Antibody Fv substitutions against a colicin D immunity protein domain

A tryptophan set among acidic helical residues was the most distinctive feature of the site. The target was a colicin D immunity protein domain-containing protein from an unclassified Curtobacterium, and the binder was an antibody Fv. All structures and binding changes were computed predictions, not measurements.

Target sequence: MIDDGTRARGNIAHAQRLILLLQSGATSFRVFCSEIENSLRELDGYFDAHGSLIDSWEYFETVNALMLESEAFRPDVRTVEQHVNRLRENLMRLSETSSGE

Starting design: VH: DVQLQESGPSLVKPSQTLSLTCSVTGDSVTSNAWSWIRKFPGNRLEYMGYVSSSGGAYYNPSLKSRISITRDTSKNQYYLDLNSVTTEDTATYYCANRALVYWGQGTLVTVSA VL: DIVLTQSPATLSVTPGNSVSLSCRASQSVNKALHWYQQKSHESPRLLIKAASQLQSGIPSRFSGSGSGTDFTLSINSVETEDFGMYFCQQYDKSPWTFGGGTKLEIK

Numbering runs sequentially along each chain. Binder residues carry VH or VL, and unprefixed residues belong to the target. Initially, VH CDR-H2 lay against E37, R41 and the tryptophan, W57, while CDR-H3 followed the helical surface from E58 to E69. VL covered Y59, T62, the F73 loop and the helix from T79 to R86. Each mutant was made from the working design, the best so far, and compared with it.

1. The entry for VL A32E listed its predicted effect on binding as null. In CDR-L1, alanine had rested against Y59. Glutamate packed against and hydrogen-bonded to both Y59 and T79, but brought a negative charge near D76. Repulsion may have offset the new bonds, and alanine stayed.

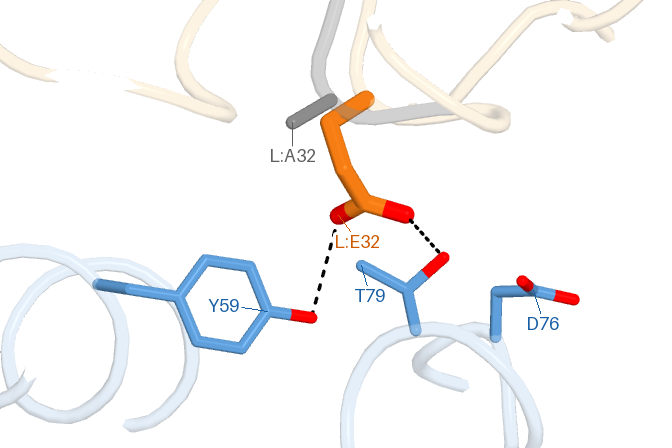
VL A32E beside Y59, D76 and T79, with the old side chain gray, the new one orange and target residues blue. These views use one predicted model apiece and draw its polar contacts as dashes; the text counts only contacts that most of the models share.

2. Once VH S54L/R98K and VL K31Y/D92G were introduced, the Fv was predicted to bind neither more tightly nor more weakly. VH L54 traded a hydrogen bond to E37 for packing. VH K98 stayed against A65 without arginine's salt bridges to E58 and E61. VL Y31 lay on D76 as lysine had, and VL G92 gave up the hydrogen bond to H83. Individual effects could not be separated, and none of the four was kept.

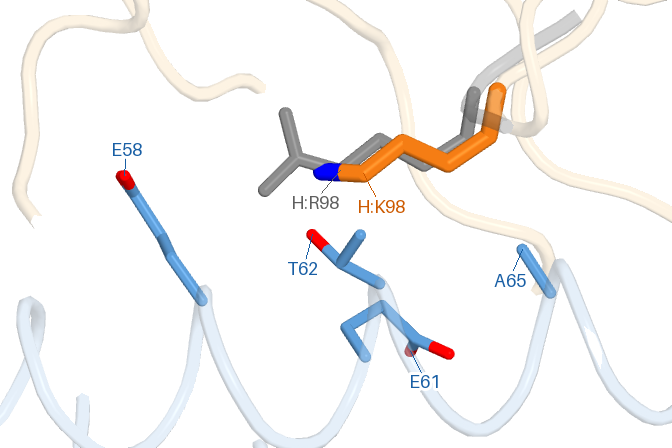
VH R98K with E58, E61, T62 and A65.

3. VL D92Y had no appreciable effect on predicted binding. The CDR-L3 aspartate had hydrogen-bonded to H83. Tyrosine packed against T79, hydrogen-bonded to Q82 and R86, and made a backbone hydrogen bond with H83. Meanwhile VH Y50 lost E61, so gains and losses may have balanced. Aspartate remained.

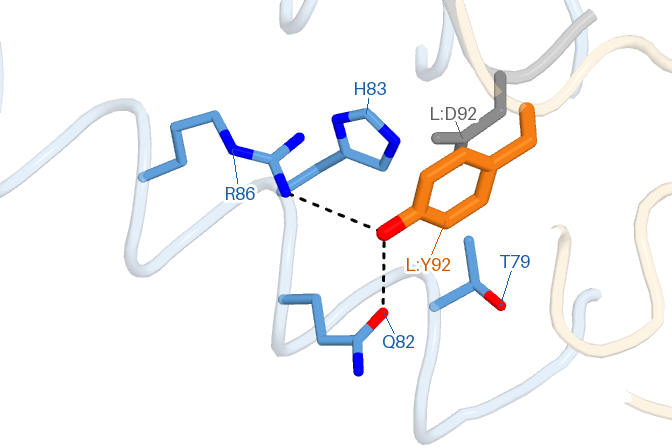
VL D92Y with T79, Q82, H83 and R86.

4. Modelling placed VH S54G level with the working design. Removing the CDR-H2 hydroxyl cost a hydrogen bond to E37, which glycine only grazed, and neighboring VH A57 and VH Y58 lost their bonds to R41. These polar contacts apparently contributed little in this pose. Serine was retained.

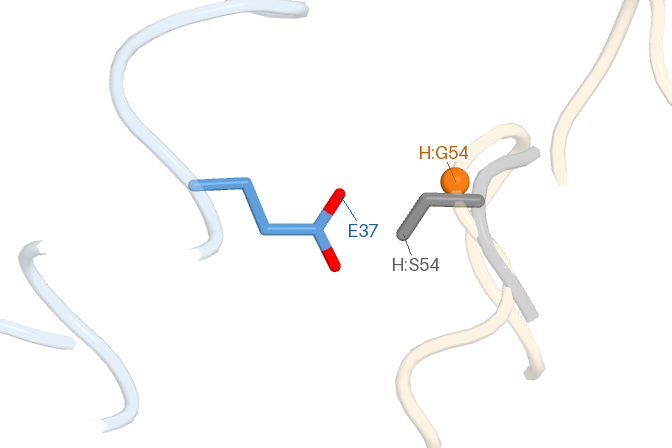
VH S54G with E37.

5. For VH S54N/Y58W with VL Y91N/K93S, the predicted effect was strongly unfavorable. VH S54 had bonded to E37, VH Y58 had spanned E37, R41, I54 and W57, VL Y91 had covered Y59 and T62, and VL K93 had sat near the like-charged R86. The mutant could not be placed reliably on the target, so no new contacts could be read. Disturbing two aromatic contacts at once was a possible cause, but no single substitution could be blamed. The set was discarded.

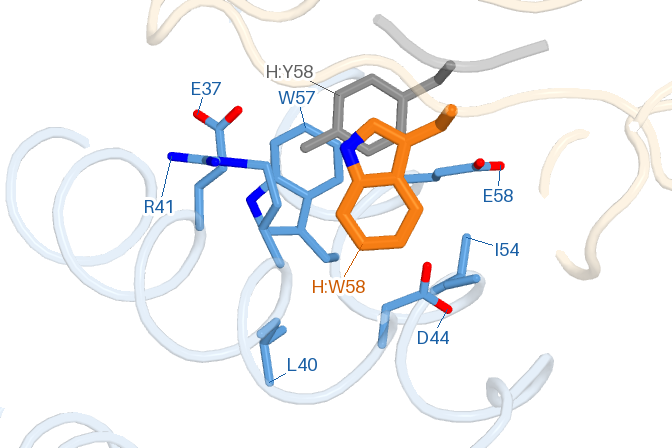
VH Y58W with E37, L40, R41, D44, I54, W57 and E58.

6. With VL Y91L in place, modelled binding was about the same. Leucine preserved tyrosine's packing against T62 but no longer reached Y59. An aromatic ring thus seemed dispensable at this CDR-L3 position when a sizeable nonpolar side chain replaced it. The starting sequence remained the working design.

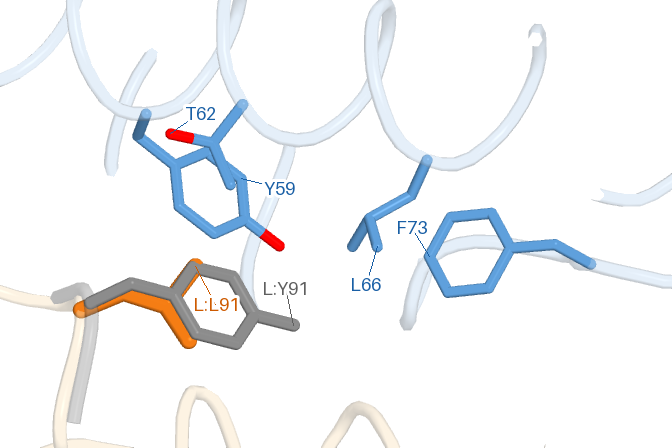
VL Y91L with Y59, T62, L66 and F73.

7. VH G56Y/Y58L/V101M with VL Y91F improved predicted binding. In CDR-H2, VH G56 had skimmed E37 and R41, and its replacement just brushed D44. VH L58 kept only I54 from tyrosine's broad set of contacts. In CDR-H3, VH M101 extended valine's contact with E69 to A65 and L66, plausibly because a long, flexible, nonpolar chain suited that helical surface. VL F91 still covered Y59 and T62. Elsewhere, the unchanged VL D92 gained a salt bridge to R86. The credit could not be divided, and all four substitutions entered the working design.

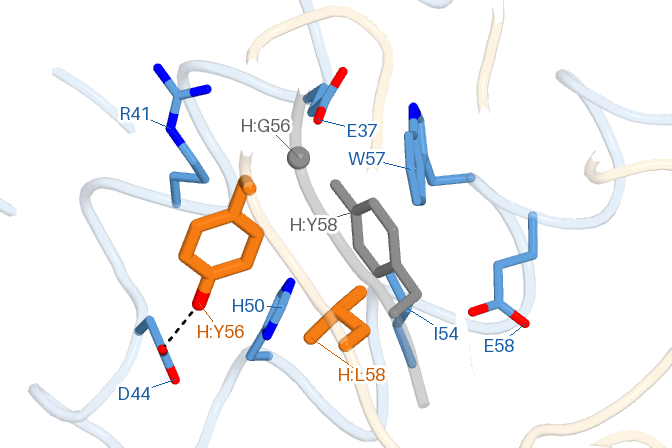
VH Y58L/G56Y with E37, R41, D44, H50, I54, W57 and E58.

8. VH Y102I came out level with the working design in the prediction. This CDR-H3 tyrosine by now made only glancing contact with E69, and isoleucine made no persistent contact at all. The position appeared peripheral, and tyrosine stayed.

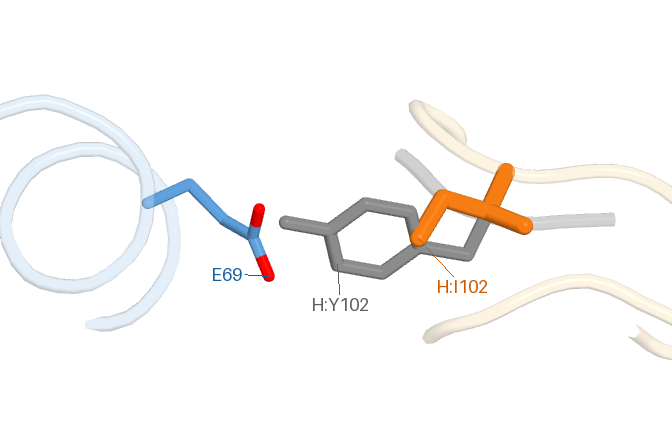
VH Y102I with E69.

9. The computed effect of VL D92F on binding was unfavorable. Aspartate had been hydrogen-bonding to H83 and pairing with R86. Phenylalanine packed against T79 and made a backbone hydrogen bond with H83, but had no charge to offer the arginine. The lost salt bridge was the likely cost, and the mutant was dropped.

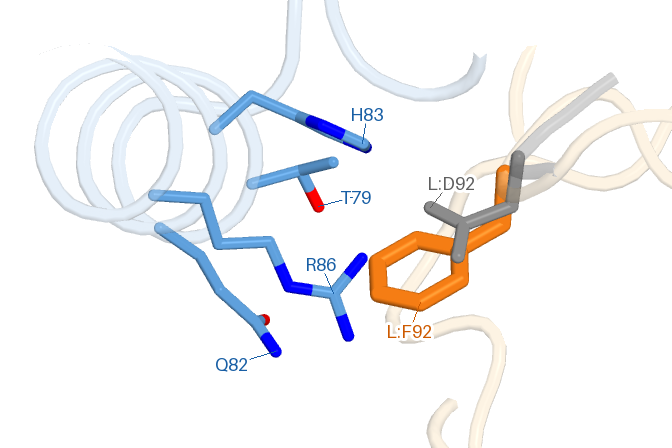
VL D92F with T79, Q82, H83 and R86.

10. Once VL D92Q was introduced, the Fv became a much weaker binder in the model. Glutamine hydrogen-bonded to Q82 and H83 and packed against H83, yet the salt bridge to R86 was again absent. Neutral polar contacts apparently could not replace it, although that did not explain why glutamine fared worse than phenylalanine. Aspartate was kept.

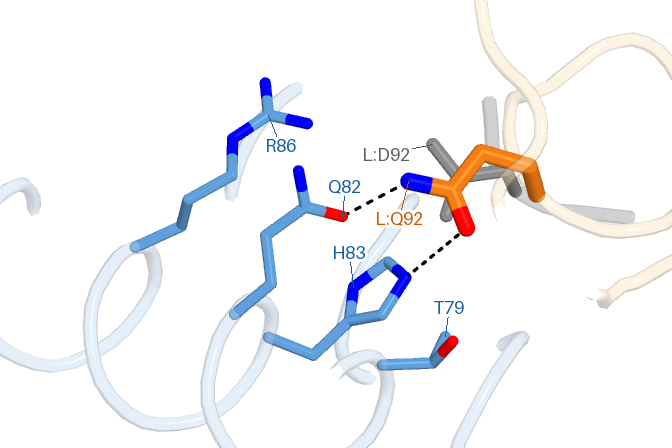
VL D92Q with T79, Q82, H83 and R86.

11. VH S52R strengthened predicted binding. This CDR-H2 serine had bonded to E37 at the start but had no stable partner in the working design. Arginine formed a salt bridge with D44 and packed against both D44 and W57. Its length and positive charge seemed well matched to a carboxylate lying near an aromatic ring. VH Y50 also regained packing against E58. The mutant became the working design.

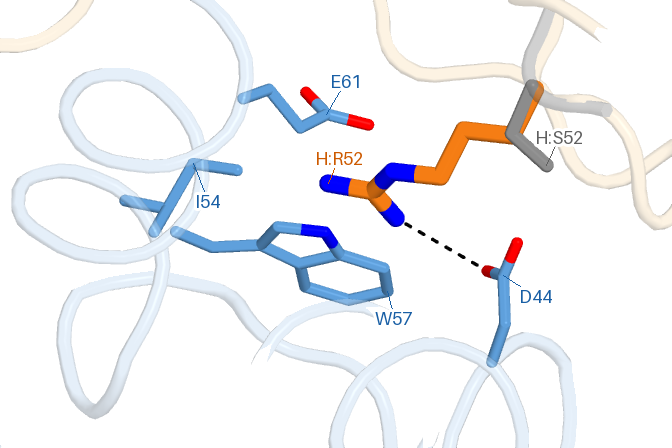
VH S52R with D44, I54, W57 and E61, the old binder laid onto the new pose.

12. The prediction put VH S53K/Y56R/L58F with VL D92T far below the working design. VH K53 exchanged serine's hydrogen bond to R41 for a salt bridge with E37. VH R56 paired with D44 but lost tyrosine's packing against G45 and hydrogen bond to D48. VH F58 lay on I54 as leucine had. VL T92 held H83 but let go of R86. That loss echoed mutants 9 and 10, though the VH substitutions could also have contributed. Despite two new salt bridges, the set was rejected.

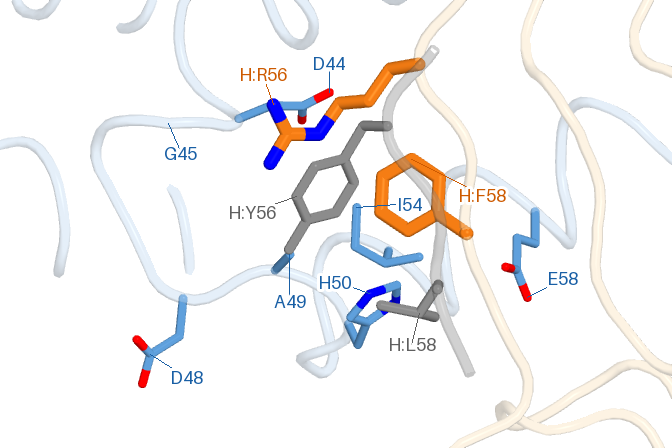
VH Y56R/L58F with D44, G45, D48, A49, H50, I54 and E58.

13. The entry for VL D92Y, now on the design containing VH R52, showed a strongly unfavorable predicted effect. Tyrosine packed against T79 and H83, hydrogen-bonded to Q82 and made a backbone bond with H83. It lost both the salt bridge and the backbone hydrogen bond to R86. The same substitution had been neutral in mutant 3, when there was no such bridge to lose, suggesting that aspartate's value depended on the surrounding design. It stayed in place.

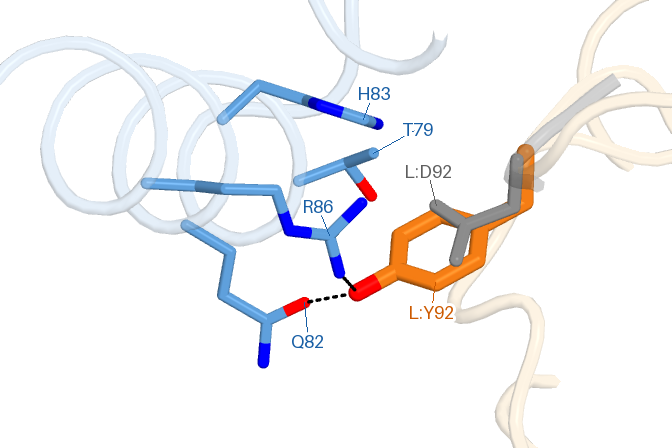
VL D92Y with T79, Q82, H83 and R86.

14. With VH N32R introduced, the Fv was expected to bind more weakly. The CDR-H1 asparagine had no lasting contact with the target, and arginine only brushed L68 without finding an acidic partner. The contacts did not explain the decline. Asparagine was retained.

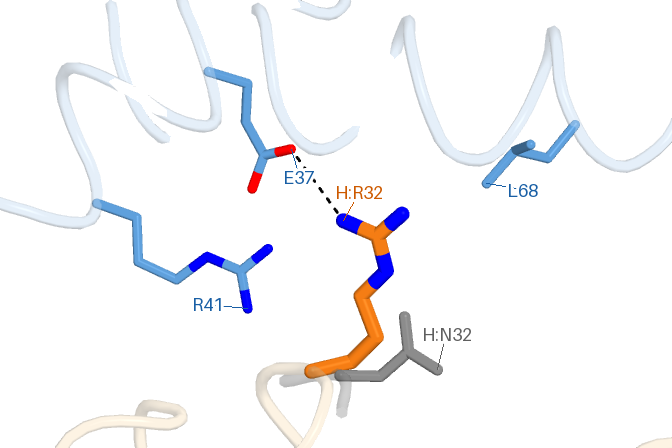
VH N32R with E37, R41 and L68.

15. VH Y50H left predicted binding essentially unchanged. In CDR-H2, histidine kept tyrosine's packing against E58 but not its hydrogen bond, while VL W96 gained contact with T62. A smaller ring apparently sufficed, but offered no advantage, so tyrosine remained.

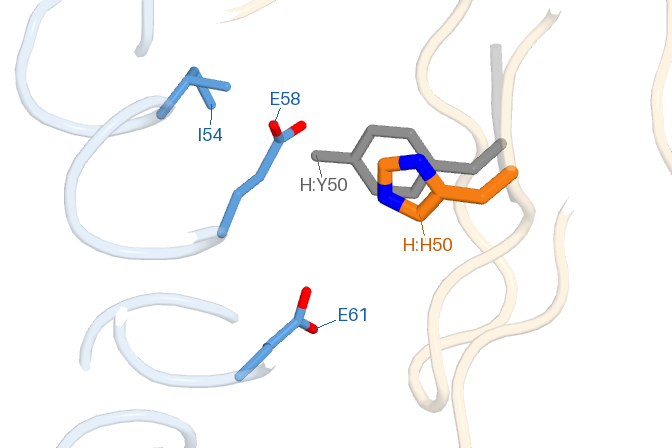
VH Y50H with I54, E58 and E61.

16. Modelling placed VL K49E far below the working design. This framework lysine had lain across L66 and F73, whereas the shorter glutamate reached only F73. Across the interface, VH R98 lost its salt bridge to E61, VH S54 lost its hydrogen bond to D44, and VH D27 came near the like-charged E69. Reduced packing and a charge reversal facing an acidic target probably unsettled the pose. Lysine was kept.

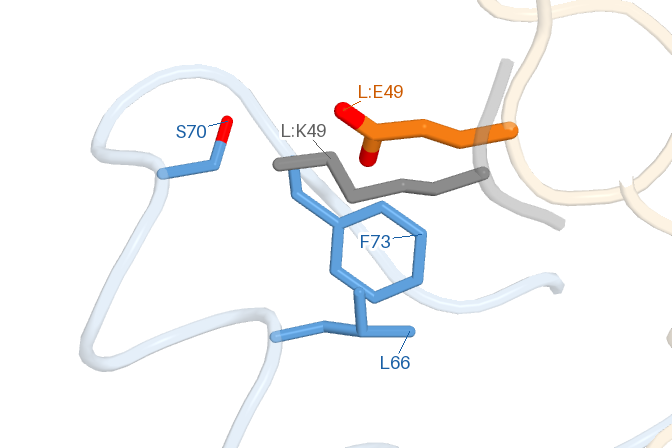
VL K49E with L66, S70 and F73.

17. For VH R98K alone, the predicted effect on binding was favorable. The CDR-H3 arginine had packed against E58 and formed salt bridges with E58 and E61. Lysine preserved both interactions with E58 and released E61, so the contacts gave no clear reason for the gain. In mutant 2, lysine had come with three other substitutions on a different background and had bridged neither glutamate. This time it was carried into the working design.

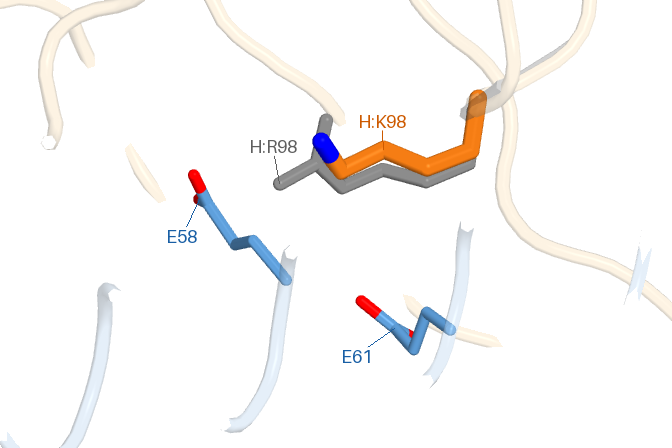
VH R98K with E58 and E61.

18. Once VL D92Y was introduced alongside VH K98, the Fv became a far weaker predicted binder. Tyrosine packed against T79 and hydrogen-bonded to Q82, but aspartate's bonds to H83 and R86 were gone. VH K98 also lost its salt bridge to E58, suggesting that the disturbance spread beyond CDR-L3. The substitution was not kept.

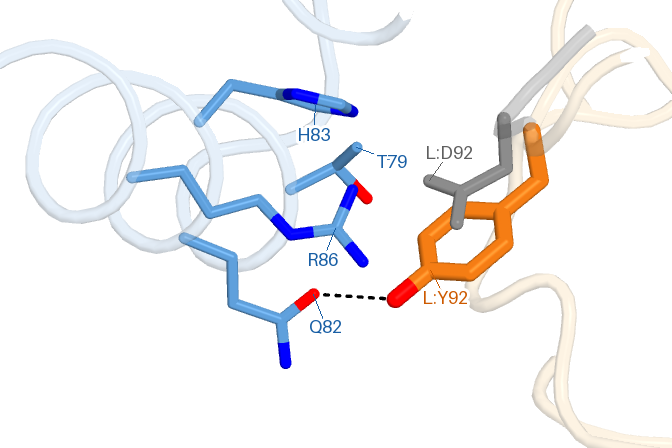
VL D92Y with T79, Q82, H83 and R86.

The best design overall was mutant 17, which carried VH S52R/G56Y/Y58L/R98K/V101M and VL Y91F. Its interface was modelled with confidence, and its predicted binding was far better than that of the starting design.

Final design: VH: DVQLQESGPSLVKPSQTLSLTCSVTGDSVTSNAWSWIRKFPGNRLEYMGYVRSSGYALYNPSLKSRISITRDTSKNQYYLDLNSVTTEDTATYYCANKALMYWGQGTLVTVSA VL: DIVLTQSPATLSVTPGNSVSLSCRASQSVNKALHWYQQKSHESPRLLIKAASQLQSGIPSRFSGSGSGTDFTLSINSVETEDFGMYFCQQFDKSPWTFGGGTKLEIK

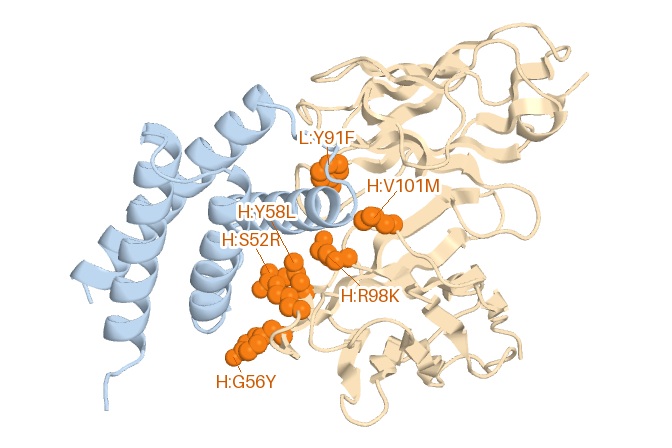
The whole final complex, with the target pale blue, the binder pale orange and side chains that differ from the start as orange spheres.

The predictions favored three charge pairings against this target. D44 was best served by arginine at VH 52, which finally also packed against F47 and W57. E58 suited a positive side chain at VH 98, with lysine preferred to arginine in the later design. R86 called for aspartate at VL 92, which also hydrogen-bonded to H83. Once that salt bridge had formed, every mutant replacing the aspartate fared worse.

Around these pairs, the predictions favored keeping the long lysine at VL 49 across L66 and F73, and a sizeable nonpolar residue at VL 91 over T62. VH M101 on L66 and E69, VH L58 on I54 and VH Y56 on D44 fitted as well, but were supported only as a group with VL F91. VH 50, VH 54, VH 102 and VL 32 tolerated the single substitutions tried without benefit. The changes to avoid, by these predictions, were glutamate at VL 49, arginine at VH 32, and trading the VL D92 salt bridge for neutral hydrogen bonds or aromatic packing.